A phenylalanine on a loop of threonylcarbamoyl-AMP synthase from Pseudomonadota marks this binding site, offering an aromatic surface among several lysines and arginines. The binder is a helical minibinder of 63 residues.

Target sequence: MLVTCEISAIAEQAKQGKVIAYPTEAVFGLGCLPDNKQALQRLLDIKQRPIEKGLILIAANFEQVRPYLAPNIQPTTEQMTPNNITWVFPVADNVSPLLRGRFDSIAIRISKHPLVQALCNSLDSPLTSTSANITGESPCYSAQAVVEQFQDQPLAPDAVLDGPTSGQLNPTEIRDAISGKTLRHS

Starting binder sequence: MKLTKKEREKLLIFLFEEYGFDEEEDADFYEALMVIKEYGLEANEETANELKKEYKEWKKENQ

Predicted complex (target, then binder):
Amino acid sequence: MLVTCEISAIAEQAKQGKVIAYPTEAVFGLGCLPDNKQALQRLLDIKQRPIEKGLILIAANFEQVRPYLAPNIQPTTEQMTPNNITWVFPVADNVSPLLRGRFDSIAIRISKHPLVQALCNSLDSPLTSTSANITGESPCYSAQAVVEQFQDQPLAPDAVLDGPTSGQLNPTEIRDAISGKTLRHS
Amino acid sequence: MKLTKKEREKLLIFLFEEYGFDEEEDADFYEALMVIKEYGLEANEETANELKKEYKEWKKENQ
């Protein structure tokens, strides 16, 4: 497992179709490039979860996620603003089941975390996002915790961006993008 | 919409055993909401919490 604070080194791992861990607002996230089906499958195997589950997209800006959303979406200013809200949008028809699951929607978040911004801008792409832990285990709050959780496992993330979370204690708010209704409060 | 007792039991097993929904992870919670919607229930935090409570009681009775 490569551990580094260098954005370019972590971005290069993702460009090679590898699975990376990175800090987010609350916990370390696990991700890969969303268009790489082999990377998506490897991510699910590392998580030890059934492959039919959908994933969240985390991004630096709304334009990075627009290709994954149904056509003709007119986002509000709030939906385009980096924040701590996960928005549920209608999904584009051609999005892989490994990313969308079996649903007609997709969840996205435009993150204000500086390291997520730097990663996604370096990649010019969103990342898939799920917690960087084995399903059923505790979340990781540091690069060291990620290393420790996966060091005795047959599969592990290929790289970890060493940097702090933003220290947020609660999960994100989840909102329906079309109706604006809150589905889960922060 | 009302589910039969058997349909509701299937939903509980599907959410909490097959999907492993027992997480505060955003992706898992989002997926649980979408499954709840498929069963015709209102897909929100209140419904998800009610179902989790029902599953815990069901599990105690069916060890």

All structures and changes in binding described here come from computational prediction, with nothing measured at the bench.

At the start, the binder's second helix supplies most of the interface. Its Glu31, Met34, Val35 and Glu38 gather around that target phenylalanine, Phe103, while its Asp26 and Asp28 pair with basic side chains. Each design is made from the current lead, initially the starting sequence, and is compared with it.

F14E and its predicted consequence for complex formation: a gain. Phe14, in the binder's first helix, only grazes target Arg102, whereas glutamate forms a salt bridge with it. Binder Leu33 and Met34 also pick up packing against target Ile174 and Val88, respectively. An acid probably suits the neighbouring positive charge better than a ring does, and this design becomes the current lead.

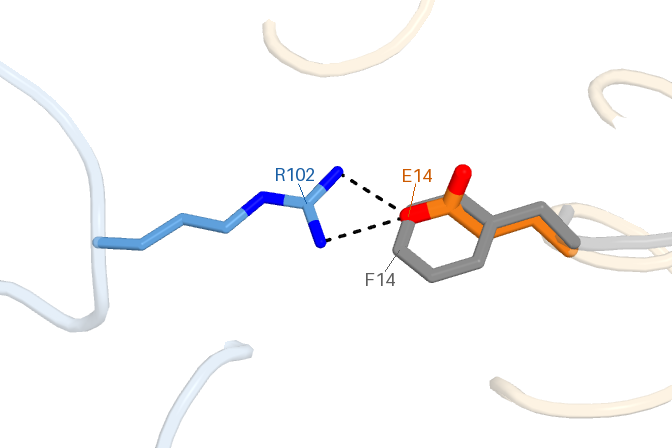
F14E beside target Arg102, with the old side chain in gray, the new one in orange and the target in blue. Dashes in these pictures mark polar contacts in a single prediction; the description keeps to bonds found in a majority of the models.

With N44L, predicted binding weakens sharply. Asn44 sits in a binder loop and makes only marginal contact with target Leu183. Leucine might seem a natural partner for that side chain, but the variant cannot be placed reliably on the target. The asparagine may matter more for the shape of its loop than for direct contact, and it stays.

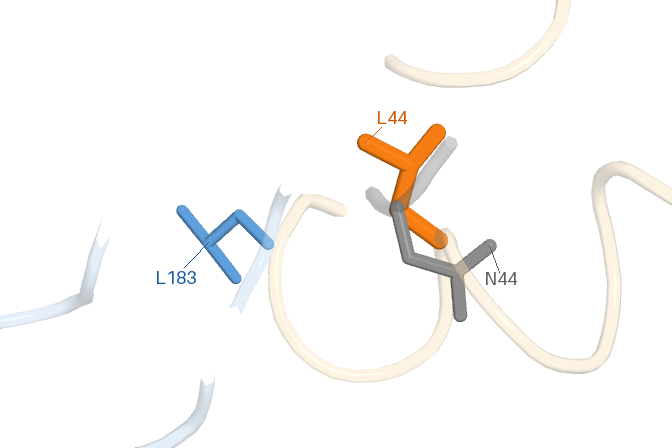
N44L near target Leu183, with the variant superimposed on the earlier design's pose.

For Y30T, the computed call is worse. Tyr30, in the binder's second helix, lies against target Val88, Ile106 and Ala107 and hydrogen-bonds to Ser105. Threonine retains only the Ala107 contact, and binder Met34 loses its packing on target Val88. The small side chain seems unable to span this strand surface, so tyrosine is kept.

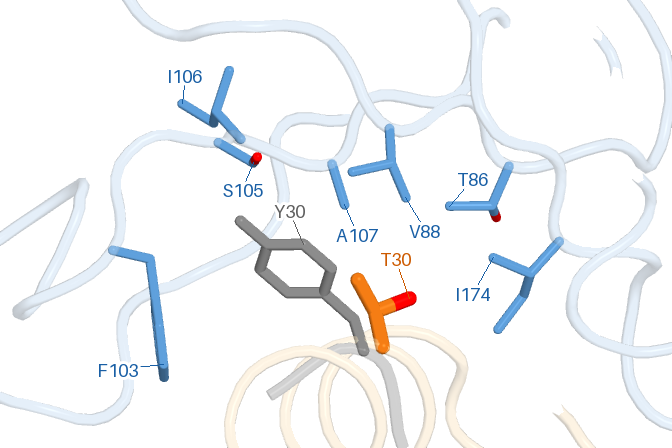
Y30T among target Val88, Phe103, Ser105, Ile106 and Ala107.

N44V brings a large predicted loss in complex formation. In place of the light touch between binder Asn44 and target Leu183, there is again no dependable bound arrangement. Two differently shaped hydrophobic residues now fare alike, which suggests that the loop relies on asparagine's polarity or backbone preferences. The current lead is unchanged.

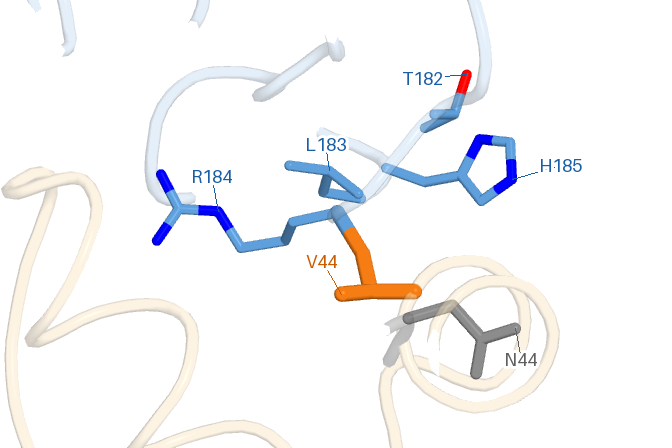
N44V alongside target Thr182, Leu183, Arg184 and His185.

With E24L, modelled binding falls steeply. Glu24, in the loop before the binder's second helix, just brushes target Pro171, and the leucine variant has no convincing placement on the target. So faint a contact does not explain so large an effect. Glutamate remains.

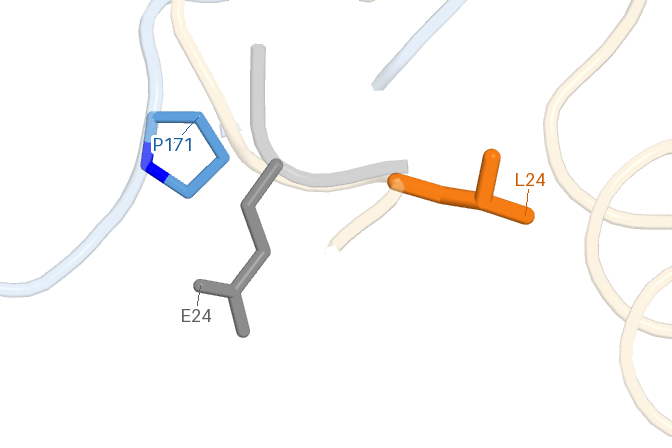
E24L next to target Pro171.

For G20E, the prediction is no real difference. Neither the glycine nor the glutamate makes a lasting contact with the target from this binder loop, so the added charge apparently finds no partner. The replacement is not carried forward.

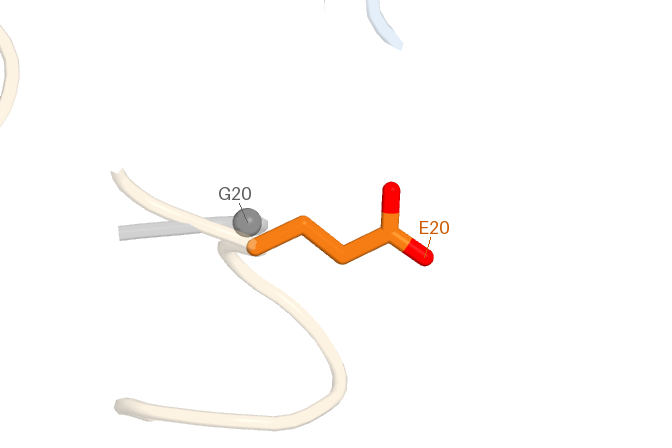
G20E, with no target residue near enough to be drawn.

E23I with E25G, and the predicted consequence for the complex: a loss. In the binder loop, Glu23 makes a backbone hydrogen bond to target Arg184, while Glu25 forms a salt bridge with target Lys47 and hydrogen bonds with Thr130 and Ser131. Both new residues merely skim Arg184, and binder Leu33 comes away from target Ile174. Losing the polar network at position 25 is a plausible cause, though the replacements are not tested separately. Neither is kept.

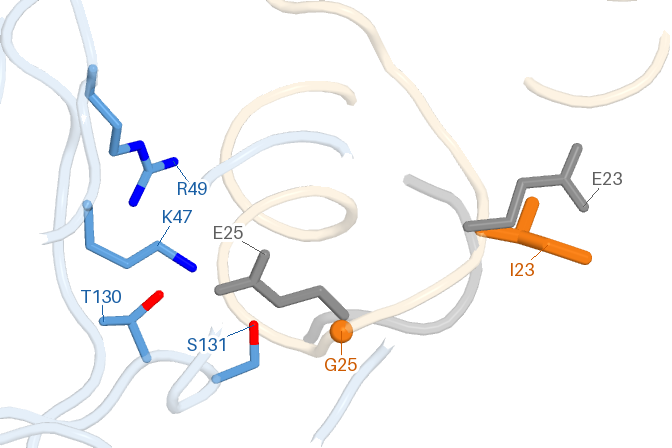
E25G and E23I, with target Lys47, Arg49, Thr130 and Ser131.

With L33D, binding is expected to be much weaker. Leu33, in the binder's second helix, rests against target Ile174 and Leu183, and the aspartate variant yields no trustworthy complex. Burying a charge against those two hydrophobic side chains would probably cost its hydration with nothing in return. Leucine stays.

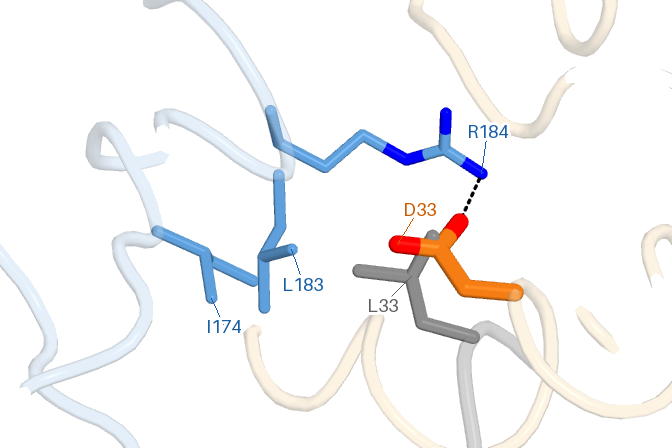
L33D facing target Ile174, Leu183 and Arg184.

For E14W with A27S, the computed call is worse. Tryptophan gives up binder Glu14's salt bridge to target Arg102 and finds no stable contact of its own. In the binder's second helix, Ser27 keeps alanine's packing on target Ile56 and adds hydrogen bonds to Arg49 and Thr130, while binder Met34 loses target Val88. The new bonds may not make up for the lost contacts, but neither replacement can be blamed alone. Both are dropped.

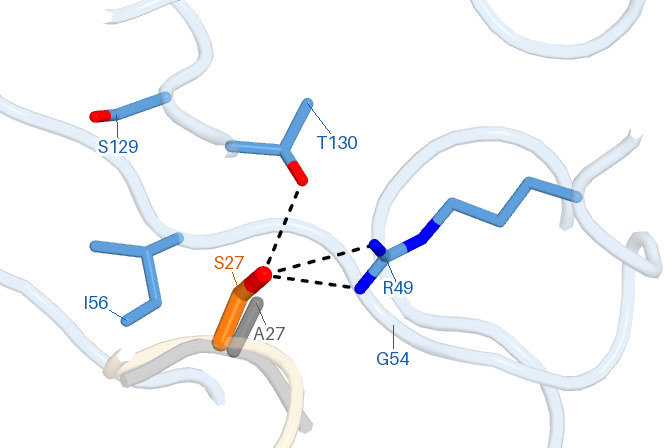
A27S among target Arg49, Gly54, Ile56, Ser129 and Thr130.

E23K has little predicted consequence for complex formation. Binder Glu23's backbone hydrogen bond to target Arg184 disappears, and the lysine only grazes target Gly136 and Glu137. Binder Glu24 now makes a backbone hydrogen bond to Arg184 instead, which may be why the loop tolerates the reversed charge. The current lead keeps Glu23.

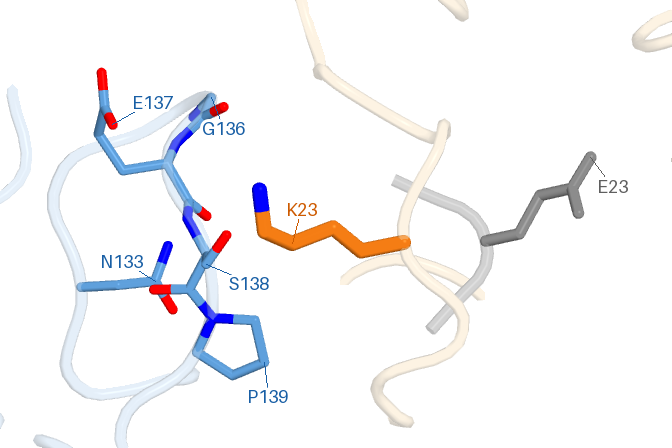
E23K near target Asn133, Gly136, Glu137 and Pro139.

With A27P and E45R, predicted binding weakens greatly. Binder Ala27 sits against target Ile56, and Glu45, in the binder's third helix, pairs backbone to backbone with target Leu183, lies against Arg184 and hydrogen-bonds to the backbone of His185. The variant has no reliable docked position. Proline could distort the start of the second helix, or arginine could repel target Arg184, and this design cannot distinguish the two. Neither is retained.

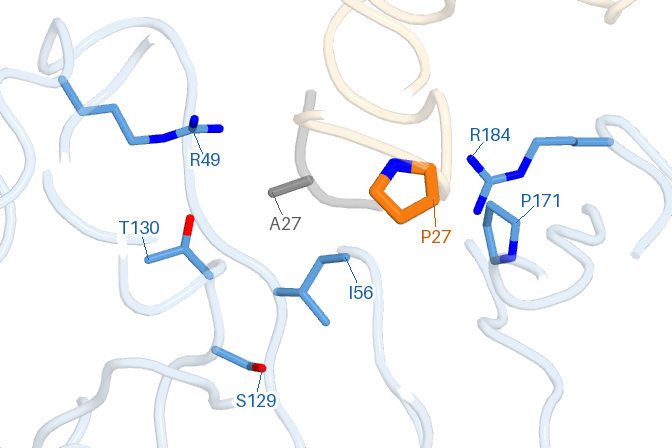
A27P superimposed on the earlier design's pose, with target Arg49, Ile56, Ser129 and Thr130.

For E25N, the computed verdict is about the same. Like glutamate, asparagine at this binder loop position hydrogen-bonds to target Thr130 and Ser131 and packs against the latter. It lacks the salt bridge to target Lys47 and the bond to the Ser131 backbone. The remaining polar contacts appear sufficient without the charge, but the current lead does not change.

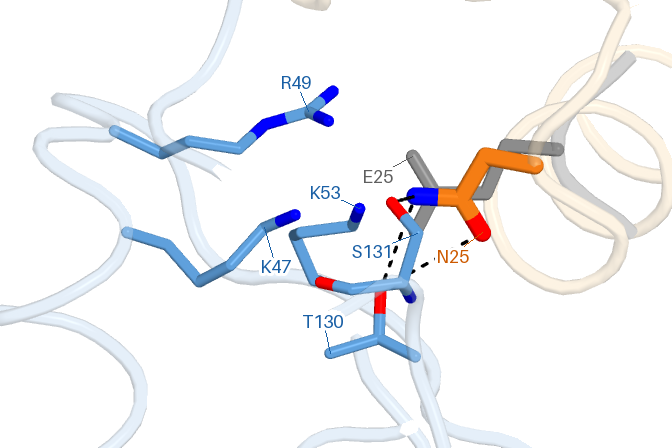
E25N with target Lys47, Arg49, Lys53, Thr130 and Ser131.

E25D and its predicted effect on complex formation: a gain. Aspartate preserves glutamate's salt bridge to target Lys47 and its hydrogen bonds to Thr130 and Ser131, and adds packing against Thr130. Binder Asn44 also settles onto target Leu183. Being one methylene shorter, aspartate probably fits the same charge more snugly into this polar site. The design becomes the current lead, carrying F14E and E25D.

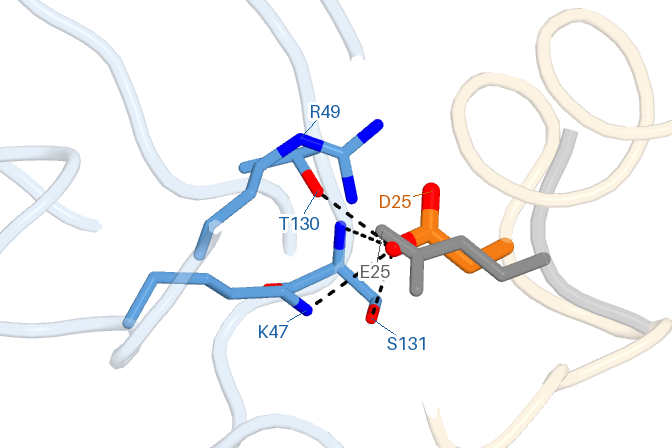
E25D with target Lys47, Arg49, Thr130 and Ser131.

With Y19M and E31F, modelled binding improves. In the binder loop, Tyr19 lies against target Pro50 and Lys53 and hydrogen-bonds to Glu52, whereas methionine packs against Pro50 and Glu52 and makes a backbone hydrogen bond to Lys53. In the binder's second helix, Phe31 keeps glutamate's contacts with target Lys53 and Phe103 and reaches Glu52 as well. Binder Gly20 and Ala27 gain backbone hydrogen bonds to target Lys53 and Arg49, respectively, and binder Tyr30 now meets target Phe103. A ring plausibly suits Phe103 and the aliphatic stem of Lys53, but the credit belongs to the pair. Both join the current lead.

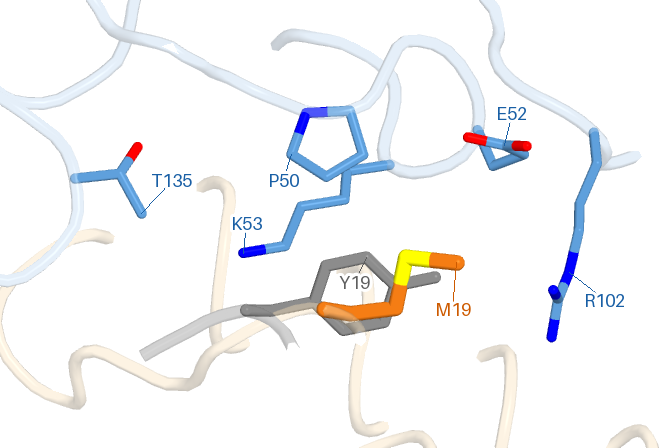
Y19M among target Pro50, Glu52, Lys53, Arg102 and Thr135.

For F29I, the predicted call is far worse. Isoleucine in the binder's second helix touches the same target residues as phenylalanine, Ile174 and Arg184. The losses appear elsewhere, as binder Glu14, Glu23 and Asn44 give up their respective contacts with target Arg102, Arg184 and Leu183. The flat ring may help seat the whole binder in a way that a β-branched residue cannot, and it is kept.

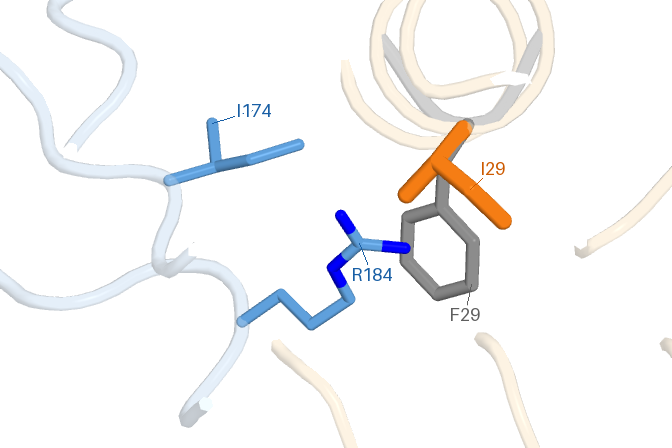
F29I against target Ile174 and Arg184.

E42D makes no appreciable difference to predicted complex formation. Glu42, in a binder loop, scarcely reaches target Lys181, and the shorter aspartate has no persistent contact. There seems to be little to lose at this edge of the interface, and the current lead stands.

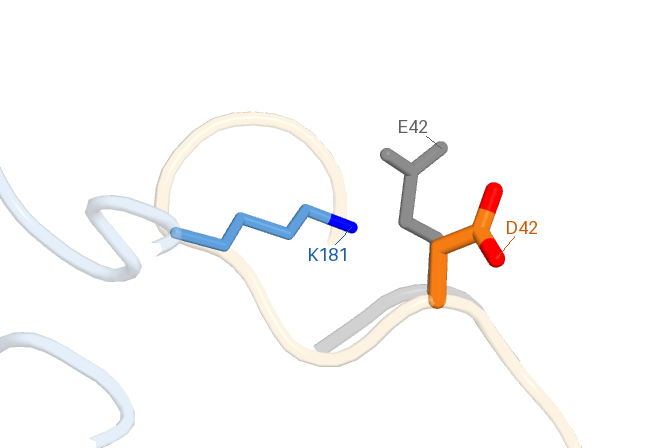
E42D near target Lys181.

With E24K and E45L, computed binding drops sharply. In the current lead, Glu24 rests on target Pro139 and hydrogen-bonds to Tyr141, and lysine keeps only the packing. Binder Leu45 preserves the backbone pairing with target Leu183 but loses glutamate's contacts with Arg184 and His185. Binder Met19 gains a contact with target Lys53. Removing two acids beside so basic a site may account for the drop, though each one's share is unknown. Both glutamates stay.

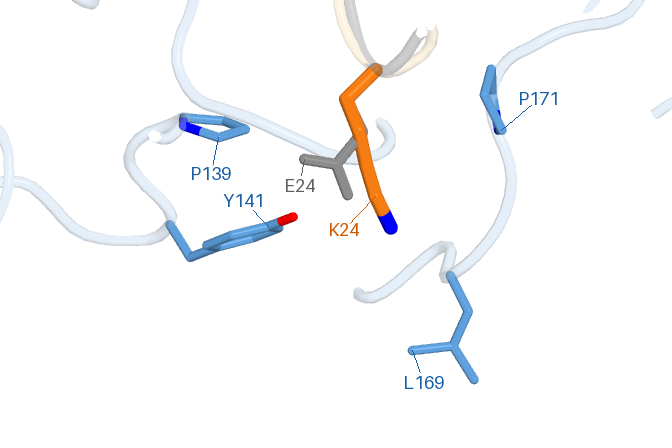
E24K beside target Pro139, Tyr141, Leu169 and Pro171.

For E14D with G20W, the prediction is worse. Binder Asp14 still forms the salt bridge to target Arg102. Trp20 lies against target Thr135 and Gly136 but forfeits glycine's backbone hydrogen bond to Lys53. Binder Met19 gains packing on that lysine, while binder Tyr30 loses target Phe103. The bulky ring may shift the loop, although a cost from the shorter acid cannot be excluded. Neither is adopted.

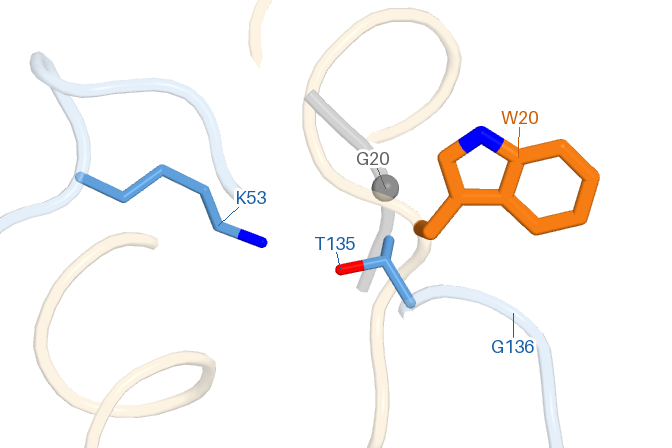
G20W with target Lys53, Thr135 and Gly136.

The best design overall carries F14E, Y19M, E25D and E31F. It is predicted to bind far better than the starting binder, and its interface is modelled with confidence.

Final binder sequence: MKLTKKEREKLLIELFEEMGFDEEDDADFYFALMVIKEYGLEANEETANELKKEYKEWKKENQ

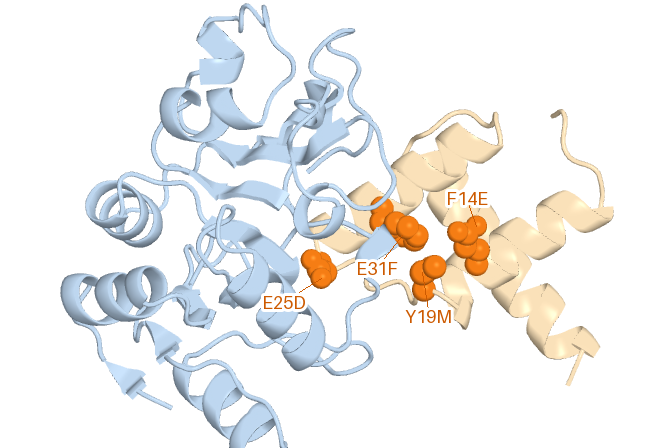
The whole final complex, with the target in pale blue, the binder in pale orange and the side chains from F14E, Y19M, E25D and E31F as orange spheres.

Against this target, the predictions favor a hydrophobic helix face bordered by acids. On the binder's second helix, that means phenylalanine at 29 against target Ile174 and Arg184, tyrosine at 30 across target Val88 and Ser105 to Ala107, and leucine at 33 against target Ile174 and Leu183. Binder Phe31 and Met19 are favored as a pair, covering target Pro50, Glu52, Lys53 and Phe103.

Around that face, the preferred binder residues are glutamate at 14 for target Arg102 and aspartate at 25 for target Lys47, Arg49, Thr130 and Ser131. Binder Asp26 and Asp28 supply further salt bridges, though neither is varied here. The predictions also favor keeping binder Glu24 and Asn44 and, on the evidence of paired replacements only, Ala27 and Glu45. They tolerate the charged replacements tried at binder positions 20, 23 and 42, but argue against aliphatic residues at 24 or 44, β-branched substitutes for the rings at 29 and 30, and an acid at 33.